# Antibody Fv variants against a Bacillota group-specific protein

Target, group-specific protein from Bacillota: MTKTPEPNWQPISALSMIANMIDNQLEDTNEQYTQLLEVNQQPCVLDDYTVCRIIQLHTDQLEFIPIYKKQLEKWQIEVHLTLTQQNEITRLQKQVEQWENVSTDILHLASILKEKTIEKILSKSDLELGIHSLQKYYNSKRYY

Starting Fv, with heavy (HC) and light (LC) chains each numbered sequentially: VH: QVQLQESGPGLVKPSETLSLTCTVSGFSISDAQGHWVRQAPGKGLEWLGVIDGGGETIYNTPFTSRLTISVDTSKNQFSLKLSSVTAADTAVYYCARFLRLGFDHWGQGTLVTVSS VL: EIVLTQSPDFQSVTPKEKVTITCRASQSIMKNLHWYQQKPDQSPKLLIKHASILESGIPSRFSGSGSGTDFTLTINSLEAEDAATYYCQQSESPIYTFGQGTKLEIK

Here is the predicted structure of the unmutated complex.
């Protein structure tokens, strides 16, 4: 079952719009990664649902990143670029690579965090559950 | 037919200004980047600088104080001036078009000798 | 400044052999590398653009590969007319640079 339609390739006049989309996505992704690194130092902070949403979000982003890469490449091959446009496309190619790398790092970190969720903690021994349950209940009230 | 042709004096005295013009045909320089590249006898290629149709320029670092590239879109020409030349500036000078990821067309090149 | 280092500087080859020329960049240039052929007393001629895209009119025996810092030009079955100097050139930085060249001779 094919669900991937042909991308709607954009003209060079959309460069500034695509640039803003890429730069904003990288900024947001970097911010999320920083937040997840802090959470990783505090077990029992996230539930299964939240970790699954993070995984799904960045899995989806990694599916769309190749489309941005190909759009930038098509402009380089097919368009008579000014020096300003050429330099901007080269800059954006670096931004997309960073975005891909950070999204990949988020998926790796999320796989680690999935083993530290509140639900995973509840499967531990009675002593461990007693300690972690108090901490889990307090922390999970913040993620509503 | 896409063509680029360098023109200018083949002999320049030390300390004077080397001046070359590239005349293009088969395309409008306003739709492309005009580049200057030189090659000293028996040596490799050295990129000098670029101008686009809007007049924006970038120069290779050693030449920033001596090099001026200009464009005249009404004549479909771009030009190079290199001031304060020495024997080290003796080279074949090429103009070239950078289009669709590459220098796809080059002039024939013109030898400029710096000698008293 | 991005330095491009070609290898080898010289190569003497028998016709019909496969020839490989490498270009190594001092930092990542992604796929913004182009290959040129220059015969004696002639202007350079574009062969390969964007690391691997064959320029129109260039024989299919020429191919390019690589990304990042390591790039390769391959001539799959060398012809006598391929005797020339080959240059790589990067367009990643606003200040473009060329490799030092690789001279290819035919026996």
């Amino acid at each position: 079952m094919t669900k991937t339609p042909e991308p709607n390739w954009q003209p060079i006049s959309a460069l500034s719009m695509i640039a803003n989309m890429i730069d904003n996505q990288l900024e947001d992704t970097n911010e999320q990664y920083t937040q997840l690194l802090e959470v990783n130092q505090q077990p029992c902070v996230l539930d299964d649902y939240t970790v699954c949403r993070i995984i799904q979000l960045h899995t989806d982003q990694l599916e769309f990143i190749p489309i941005y890469k190909k759009q930038l490449e098509k402009w380089q091959i097919e368009v008579h670029l000014t020096l300003t446009q050429q330099n901007e496309i080269t800059r954006l190619q670096k931004q997309v690579e960073q975005w891909e790398n950070v999204s990949t790092d988020i998926l790796h970190l999320a796989s680690i965090l999935k083993e530290k969720t509140i639900e995973k903690i509840l499967s531990k021994s009675d002593l461990e559950l007693g300690i972690h349950s108090l901490q889990k209940y307090y922390n999970s009230k913040r993620y509503y | 037919q896409v063509q680029l042709q360098e023109s200018g004096p083949g002999l320049v005295k030390p300390s004077e200004t080397l001046s070359l013009t590239c005349t293009v045909s088969g395309f409008s320089i306003s739709d492309a980047q005009g580049h200057w590249v030189r090659q000293a006898p028996g040596k490799g290629l050295e990129w000098l600088g670029v101008i686009d149709g809007g007049g924006e320029t970038i120069y290779n670092t050693p030449f920033t104080s001596r090099l001026t590239i200009s464009v005249d879109t009404s004549k479909n020409q771009f030009s190079l001036k290199l001031s304060s030349v020495t024997a080290a500036d003796t080279a074949v000078y090429y103009c070239a078009r950078f289009l669709r990821l590459g220098f796809d067309h080059w002039g024939q090149g013109t030898l400029v000798t710096v000698s008293s | 400044e991005i330095v491009l280092t070609q290898s080898p500087d010289f190569q003497s080859v028998t016709p019909k052999e496969k020839v490989t020329i490498t270009c190594r960049a001092s930092q990542s240039i992604m796929k913004n590398l182009h290959w040129y052929q220059q015969k004696p007393d002639q202007s350079p001629k574009l062969l390969i653009k964007h690391a691997s895209i064959l320029e129109s009119g260039i024989p299919s025996r020429f191919s390019g590969s690589g990304s990042g810092t390591d790039f390769t030009l391959t001539i799959n079955s060398l012809e006598a007319e391929d005797a020339a100097t080959y240059y790589c050139q990067q367009s990643e930085s606003p200040i473009y640079t060329f490799g030092q060249g690789t001279k290819l001779e035919i026996k």

All structures and binding effects described here are inferred by computation, not measured.

## HC CDR3 and the LC loops

Round 1 swaps L to V at HC position 101 (CDR3), with M to I at LC position 30 and N to S at LC position 32 (CDR1). The set is predicted to be tolerated, and the starting design remains the baseline. Each new side chain has less reach: HC V101 keeps target I77 but loses Q76, LC I30 keeps target Q93 but loses E97, and LC S32 gives up the hydrogen bond to target Q76. The salt bridge from LC E92 to target K94 also goes. New packing of LC H50 against target I77 may partly compensate.

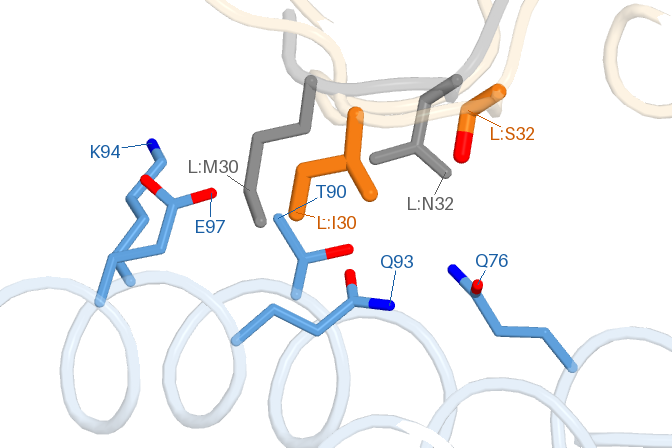
M to I at LC 30 and N to S at LC 32, old side chains gray and new ones orange, with target Q76, T90, Q93, K94 and E97 in blue. Here and below, any dashes link polar atoms that lie close in one sampled model; the description keeps to bonds found in a majority of the models.

Round 2 combines L to K at HC position 101, K to G at LC position 31 (CDR1) and Y to W at LC position 96 (CDR3). The variant is predicted to bind worse and is dropped. It has no reliable pose, but it may suffer from placing a charge beside hydrophobic target I77, or from removing the LC Y96 hydroxyl, a partner for target Q86.

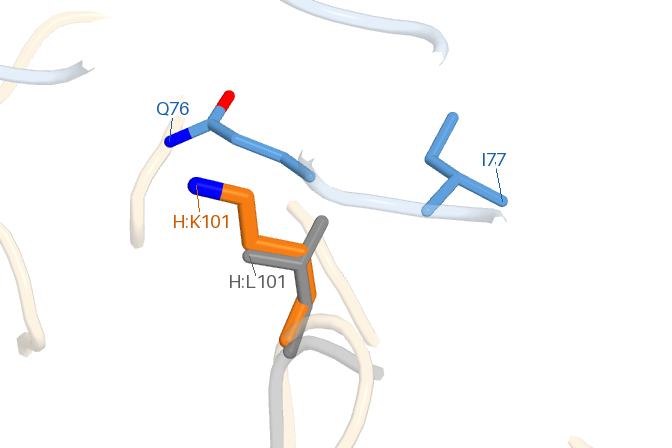
L to K at HC 101, laid onto the baseline pose, with target Q76 and I77.

In round 3, L to Y at HC position 99, R to Y at HC position 100 and P to H at LC position 94, all in CDR3 loops, have a neutral predicted effect. The baseline stands. HC Y99 loses target H80, while HC Y100 extends its contact from target I77 to E78 and V79, and LC H94 settles against target N87. Gains and losses plausibly cancel.

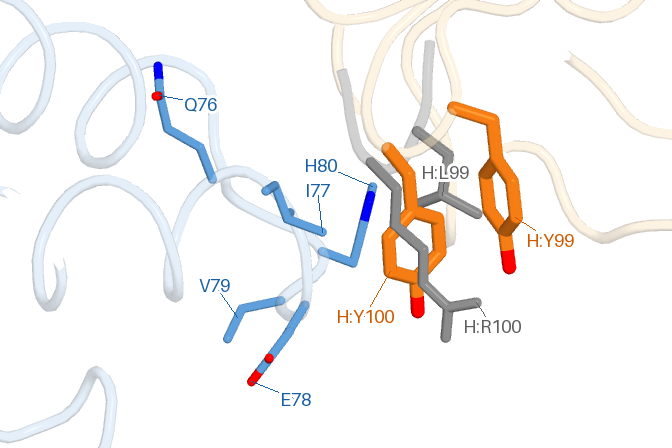
R to Y at HC 100 and L to Y at HC 99, with target Q76 through H80.

Round 4, E to W at LC position 92 (CDR3), is predicted to be damaging and is not kept. The glutamate lies against target T90 and forms a salt bridge with target K94. Losing that charge pair is a possible cause, although the variant cannot be placed with confidence.

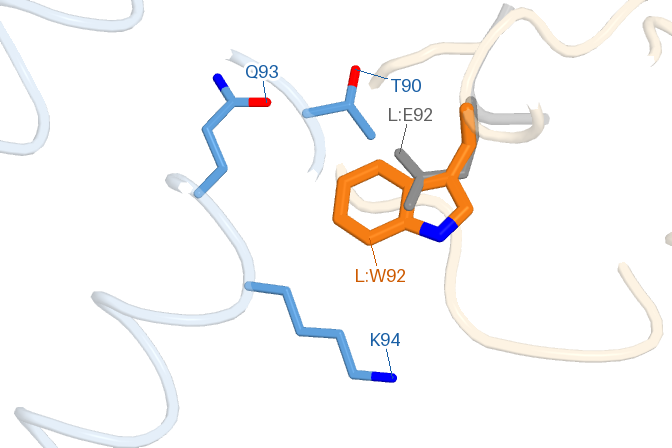
E to W at LC 92, with target T90, Q93 and K94.

With L to M at HC position 101 in round 5, the modelled interface improves greatly, giving a new baseline. Leucine touches target Q76 and I77, whereas methionine touches only Q76. A flexible, unbranched chain may fit more easily, but the contacts do not explain so large a gain.

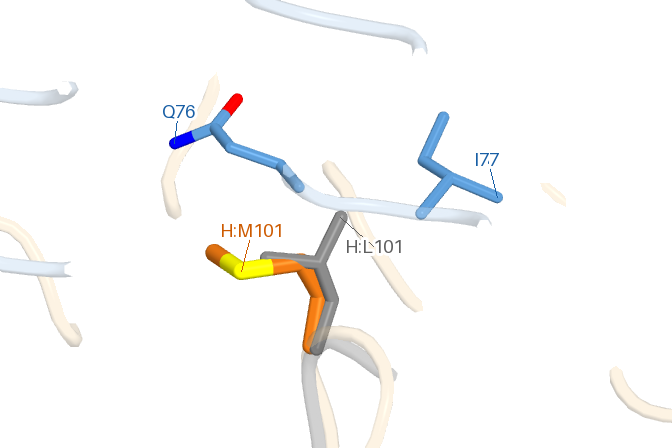
L to M at HC 101, with target Q76 and I77.

## HC contacts around the target loop

Round 6 swaps Q to N at HC position 33 (CDR1), plus E to Q at HC position 56 and I to L at HC position 58 (CDR2). The predicted effect is strongly negative, so none is kept. In the baseline, HC Q33 and I58 flank target L83, while HC Q33 and E56 hydrogen-bond to target Q86 and T84, respectively. No dependable pose shows which contacts suffer.

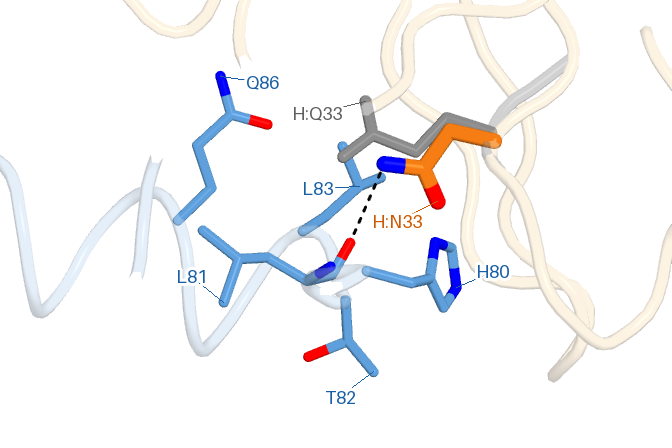
Q to N at HC 33, with target H80, L81, T82, L83 and Q86.

Round 7 pairs Q to N at HC position 33 with N to Q at LC position 32. This is predicted to be advantageous, and both carry forward. HC N33 leaves target L83 and Q86 to hydrogen-bond with the L81 backbone, and LC Q32 moves its bond from target Q76 to T90. HC R100 trades a bond to target H80 for one to the E78 backbone. LC H50 loses its bond to target E73, and LC E92 its packing against target K94. HC N33 is thus acceptable here, which casts suspicion on its round 6 companions.

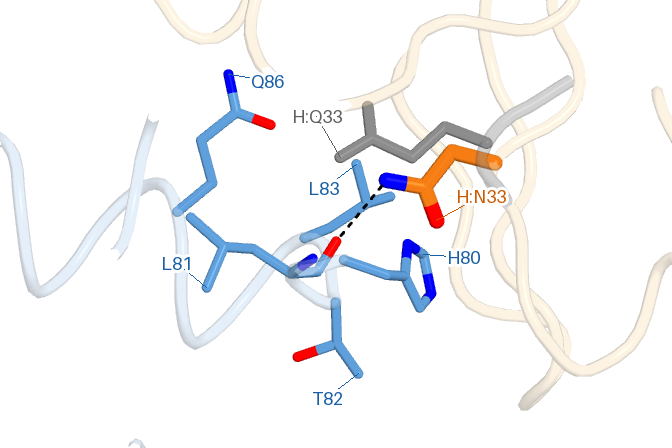
Q to N at HC 33, beside target H80 through L83 and Q86.

Round 8, R to I at HC position 100, is predicted to destabilize the complex severely and is discarded. Arginine lies along target I77 and E78 and bonds to the E78 backbone. The variant's pose is uncertain, but since tyrosine is tolerated in round 3, the site may need a long side chain with a polar end.

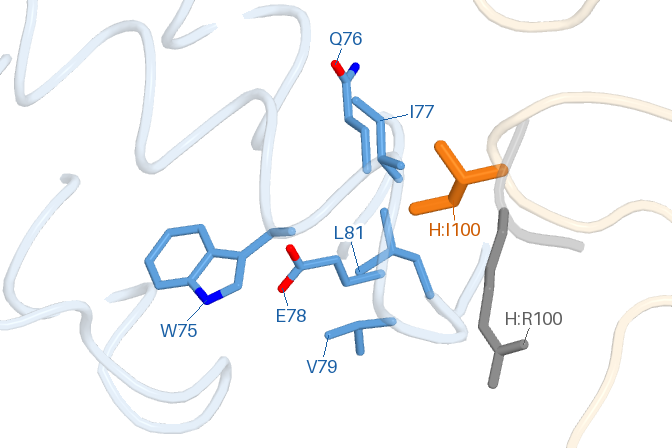
R to I at HC 100, laid onto the baseline pose, with target W75 through V79 and L81.

## LC contacts on the target helices and nearby HC sites

Round 9 alters LC CDR3: S to N at position 91, E to W at position 92 and P to E at position 94. The variant is predicted to bind better and becomes the baseline. LC W92 replaces the salt bridge with broad packing across target T90, Q93 and K94, while LC N91 and E94, like their predecessors, only graze target Q86 and N87. HC M101 gains target I77, LC Q32 shifts its bond from target T90 to Q76, and LC Y96 loses its bond to target Q86. The contrast with round 4 suggests that tryptophan's value depends on its neighbours or on the intervening swaps.

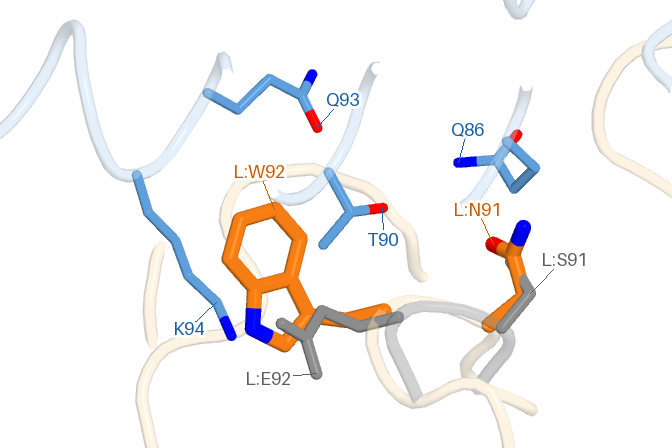
E to W at LC 92 and S to N at LC 91, with target Q86, T90, Q93 and K94.

Round 10 introduces D to T at HC position 31 (CDR1) and Q to T at LC position 32. The modelled interface deteriorates, and both are dropped. HC 31 keeps its bond to target H80, which uses the binder's backbone. LC T32 seems too short to bond with target Q76, a likely cost despite new bonds from LC E94 and Y96 to target N87 and Q86.

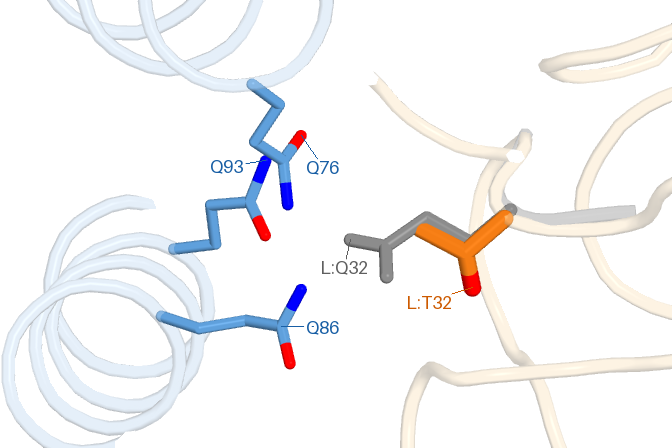
Q to T at LC 32, with target Q76, Q86 and Q93.

In round 11, D to V at HC position 52 (CDR2), M to I at HC position 101 and Q to K at LC position 32 are predicted to be highly damaging. The baseline holds. Valine cannot reproduce the aspartate's bond to the target L83 backbone, and the other swaps bring branching and charge near target Q76. Without a trustworthy pose, each remains a candidate cause.

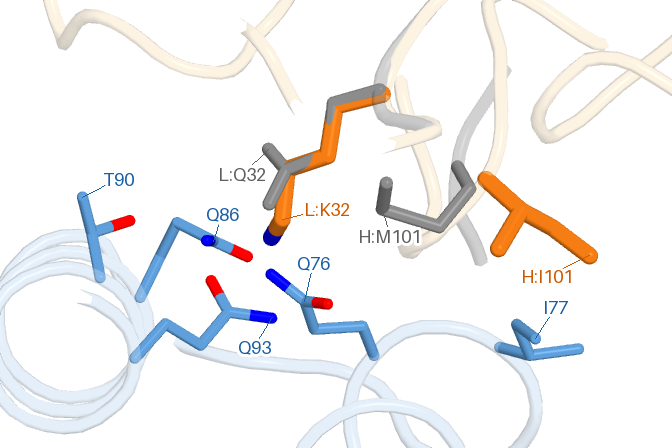
Q to K at LC 32 and M to I at HC 101, laid onto the baseline pose, with target Q76, I77, Q86, T90 and Q93.

Round 12, E to Q at LC position 94, is predicted to be tolerated but is not adopted. A glancing contact with target N87 becomes a hydrogen bond, which may only repay the cost of displacing water.

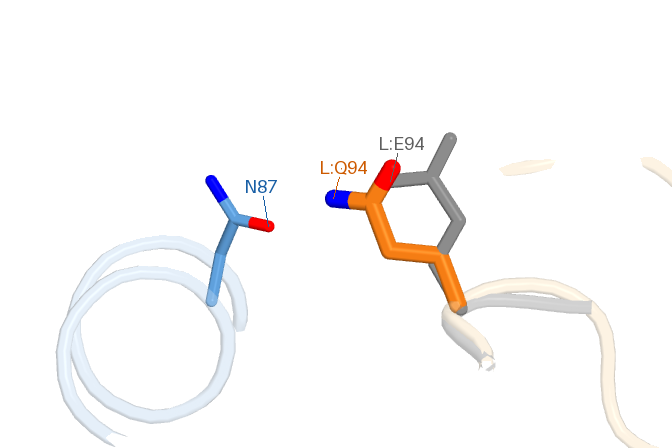
E to Q at LC 94, with target N87.

Round 13 swaps S to T at HC position 30 (CDR1), I to K at HC position 58 and Q to N at LC position 32. Together they are predicted to stabilize the complex, and all enter the baseline. HC 30 still only brushes target H80, and HC K58 largely withdraws from target L83. The restored LC N32 keeps the bond to target Q76, while LC E94 now rests against and bonds with target N87. Closer LC seating may explain the gain, though no swap is isolated.

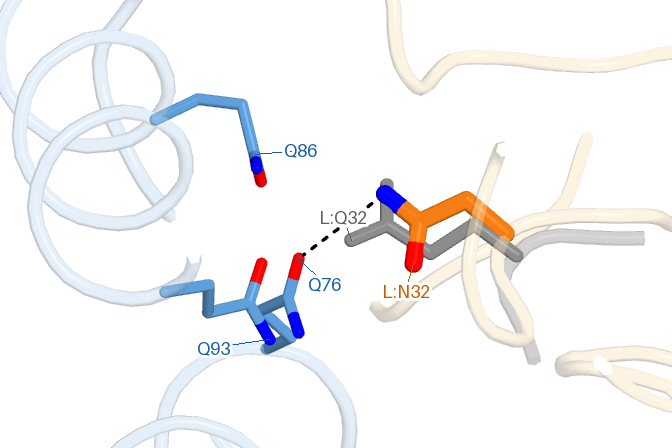
Q to N at LC 32, with target Q76, Q86 and Q93.

## Around target H80 and Q93

Round 14 makes N to Y at HC position 33, L to H at HC position 99 and W to M at LC position 92. The variant is predicted to bind far worse and is set aside. HC Y33 exchanges the target L81 backbone bond for contacts with T82, L83 and Q86. HC H99 adds a bond to target H80, LC M92 still reaches target T90, Q93 and K94, and LC CDR1 gains contacts. However, HC D52 loses its bond to the target L83 backbone, and HC R100 leaves target E78 and V79. A disturbed grip around the target loop may outweigh the additions.

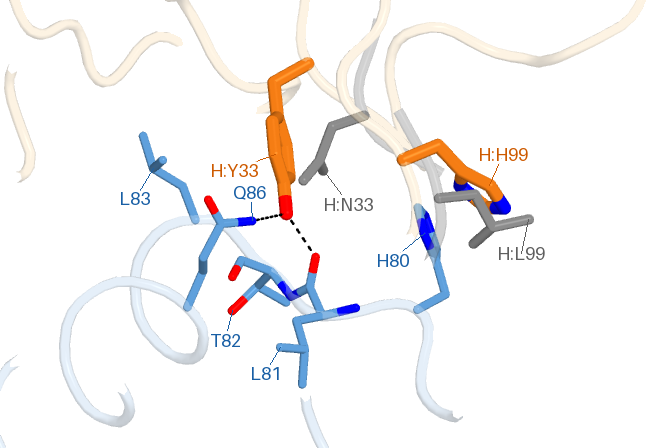
N to Y at HC 33 and L to H at HC 99, with target H80 through L83 and Q86.

For round 15, with D to S at HC position 31, L to T at HC position 99 and M to D at LC position 30, the predicted effect is sharply negative. The baseline is retained. No reliable pose emerges, but threonine may cover target H80 poorly, and aspartate may repel target E97 where methionine lies against it.

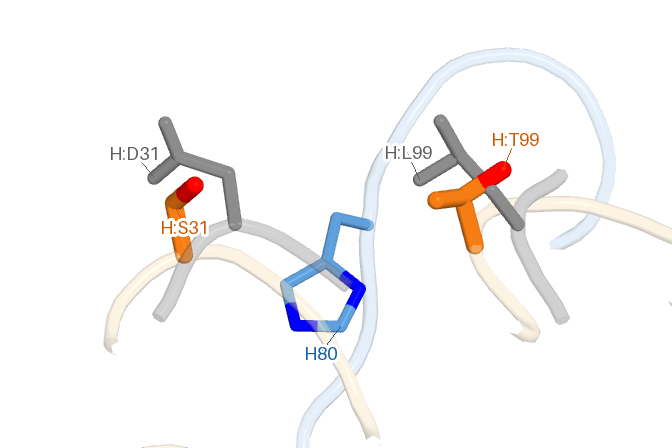
L to T at HC 99 and D to S at HC 31, with target H80.

## The whole interface

The best design is that of round 13, which has a confidently modelled interface and is predicted to bind far better than the start. Its new residues are HC T30, N33, K58 and M101, and LC N91, W92 and E94.

Its sequence: VH: QVQLQESGPGLVKPSETLSLTCTVSGFSITDANGHWVRQAPGKGLEWLGVIDGGGETKYNTPFTSRLTISVDTSKNQFSLKLSSVTAADTAVYYCARFLRMGFDHWGQGTLVTVSS VL: EIVLTQSPDFQSVTPKEKVTITCRASQSIMKNLHWYQQKPDQSPKLLIKHASILESGIPSRFSGSGSGTDFTLTINSLEAEDAATYYCQQNWSEIYTFGQGTKLEIK

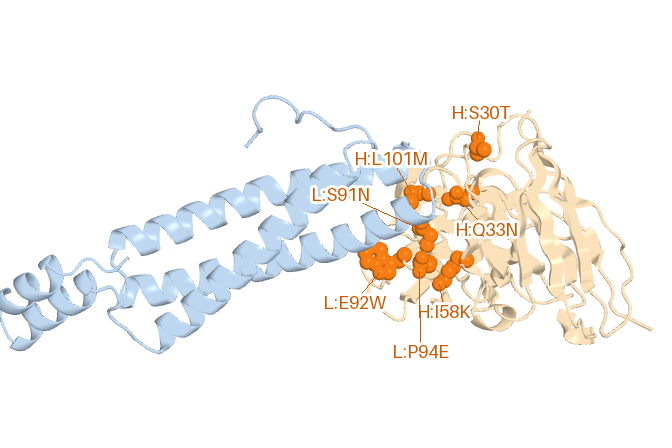
The final complex, with the target pale blue, the binder pale orange and side chains that differ from the start as orange spheres.

Around the target loop, the predictions favor short polar side chains that bond to its backbone: HC N33 for target L81 and HC D52 for target L83. HC V50 and L99 add nonpolar cover for target L83 and H80. Beside target Q76 through V79, they favor a long, polar-tipped residue at HC 100 and methionine at HC 101, the only gain traced to a single swap.

On the helices, they favor an amide at LC 32 for target Q76, an uncharged side chain at LC 30 near target Q93 and E97, and, in this background, tryptophan at LC 92 across target T90, Q93 and K94. LC 94 accepts either E or Q beside target N87.

The predictions disfavor isoleucine at HC 100. Less certainly, since these come in combination, they disfavor lysine at HC 101 or LC 32, aspartate at LC 30, valine at HC 52 and a bulky ring at HC 33. Extra contacts do not appear to make up for lost bonds to the target backbone.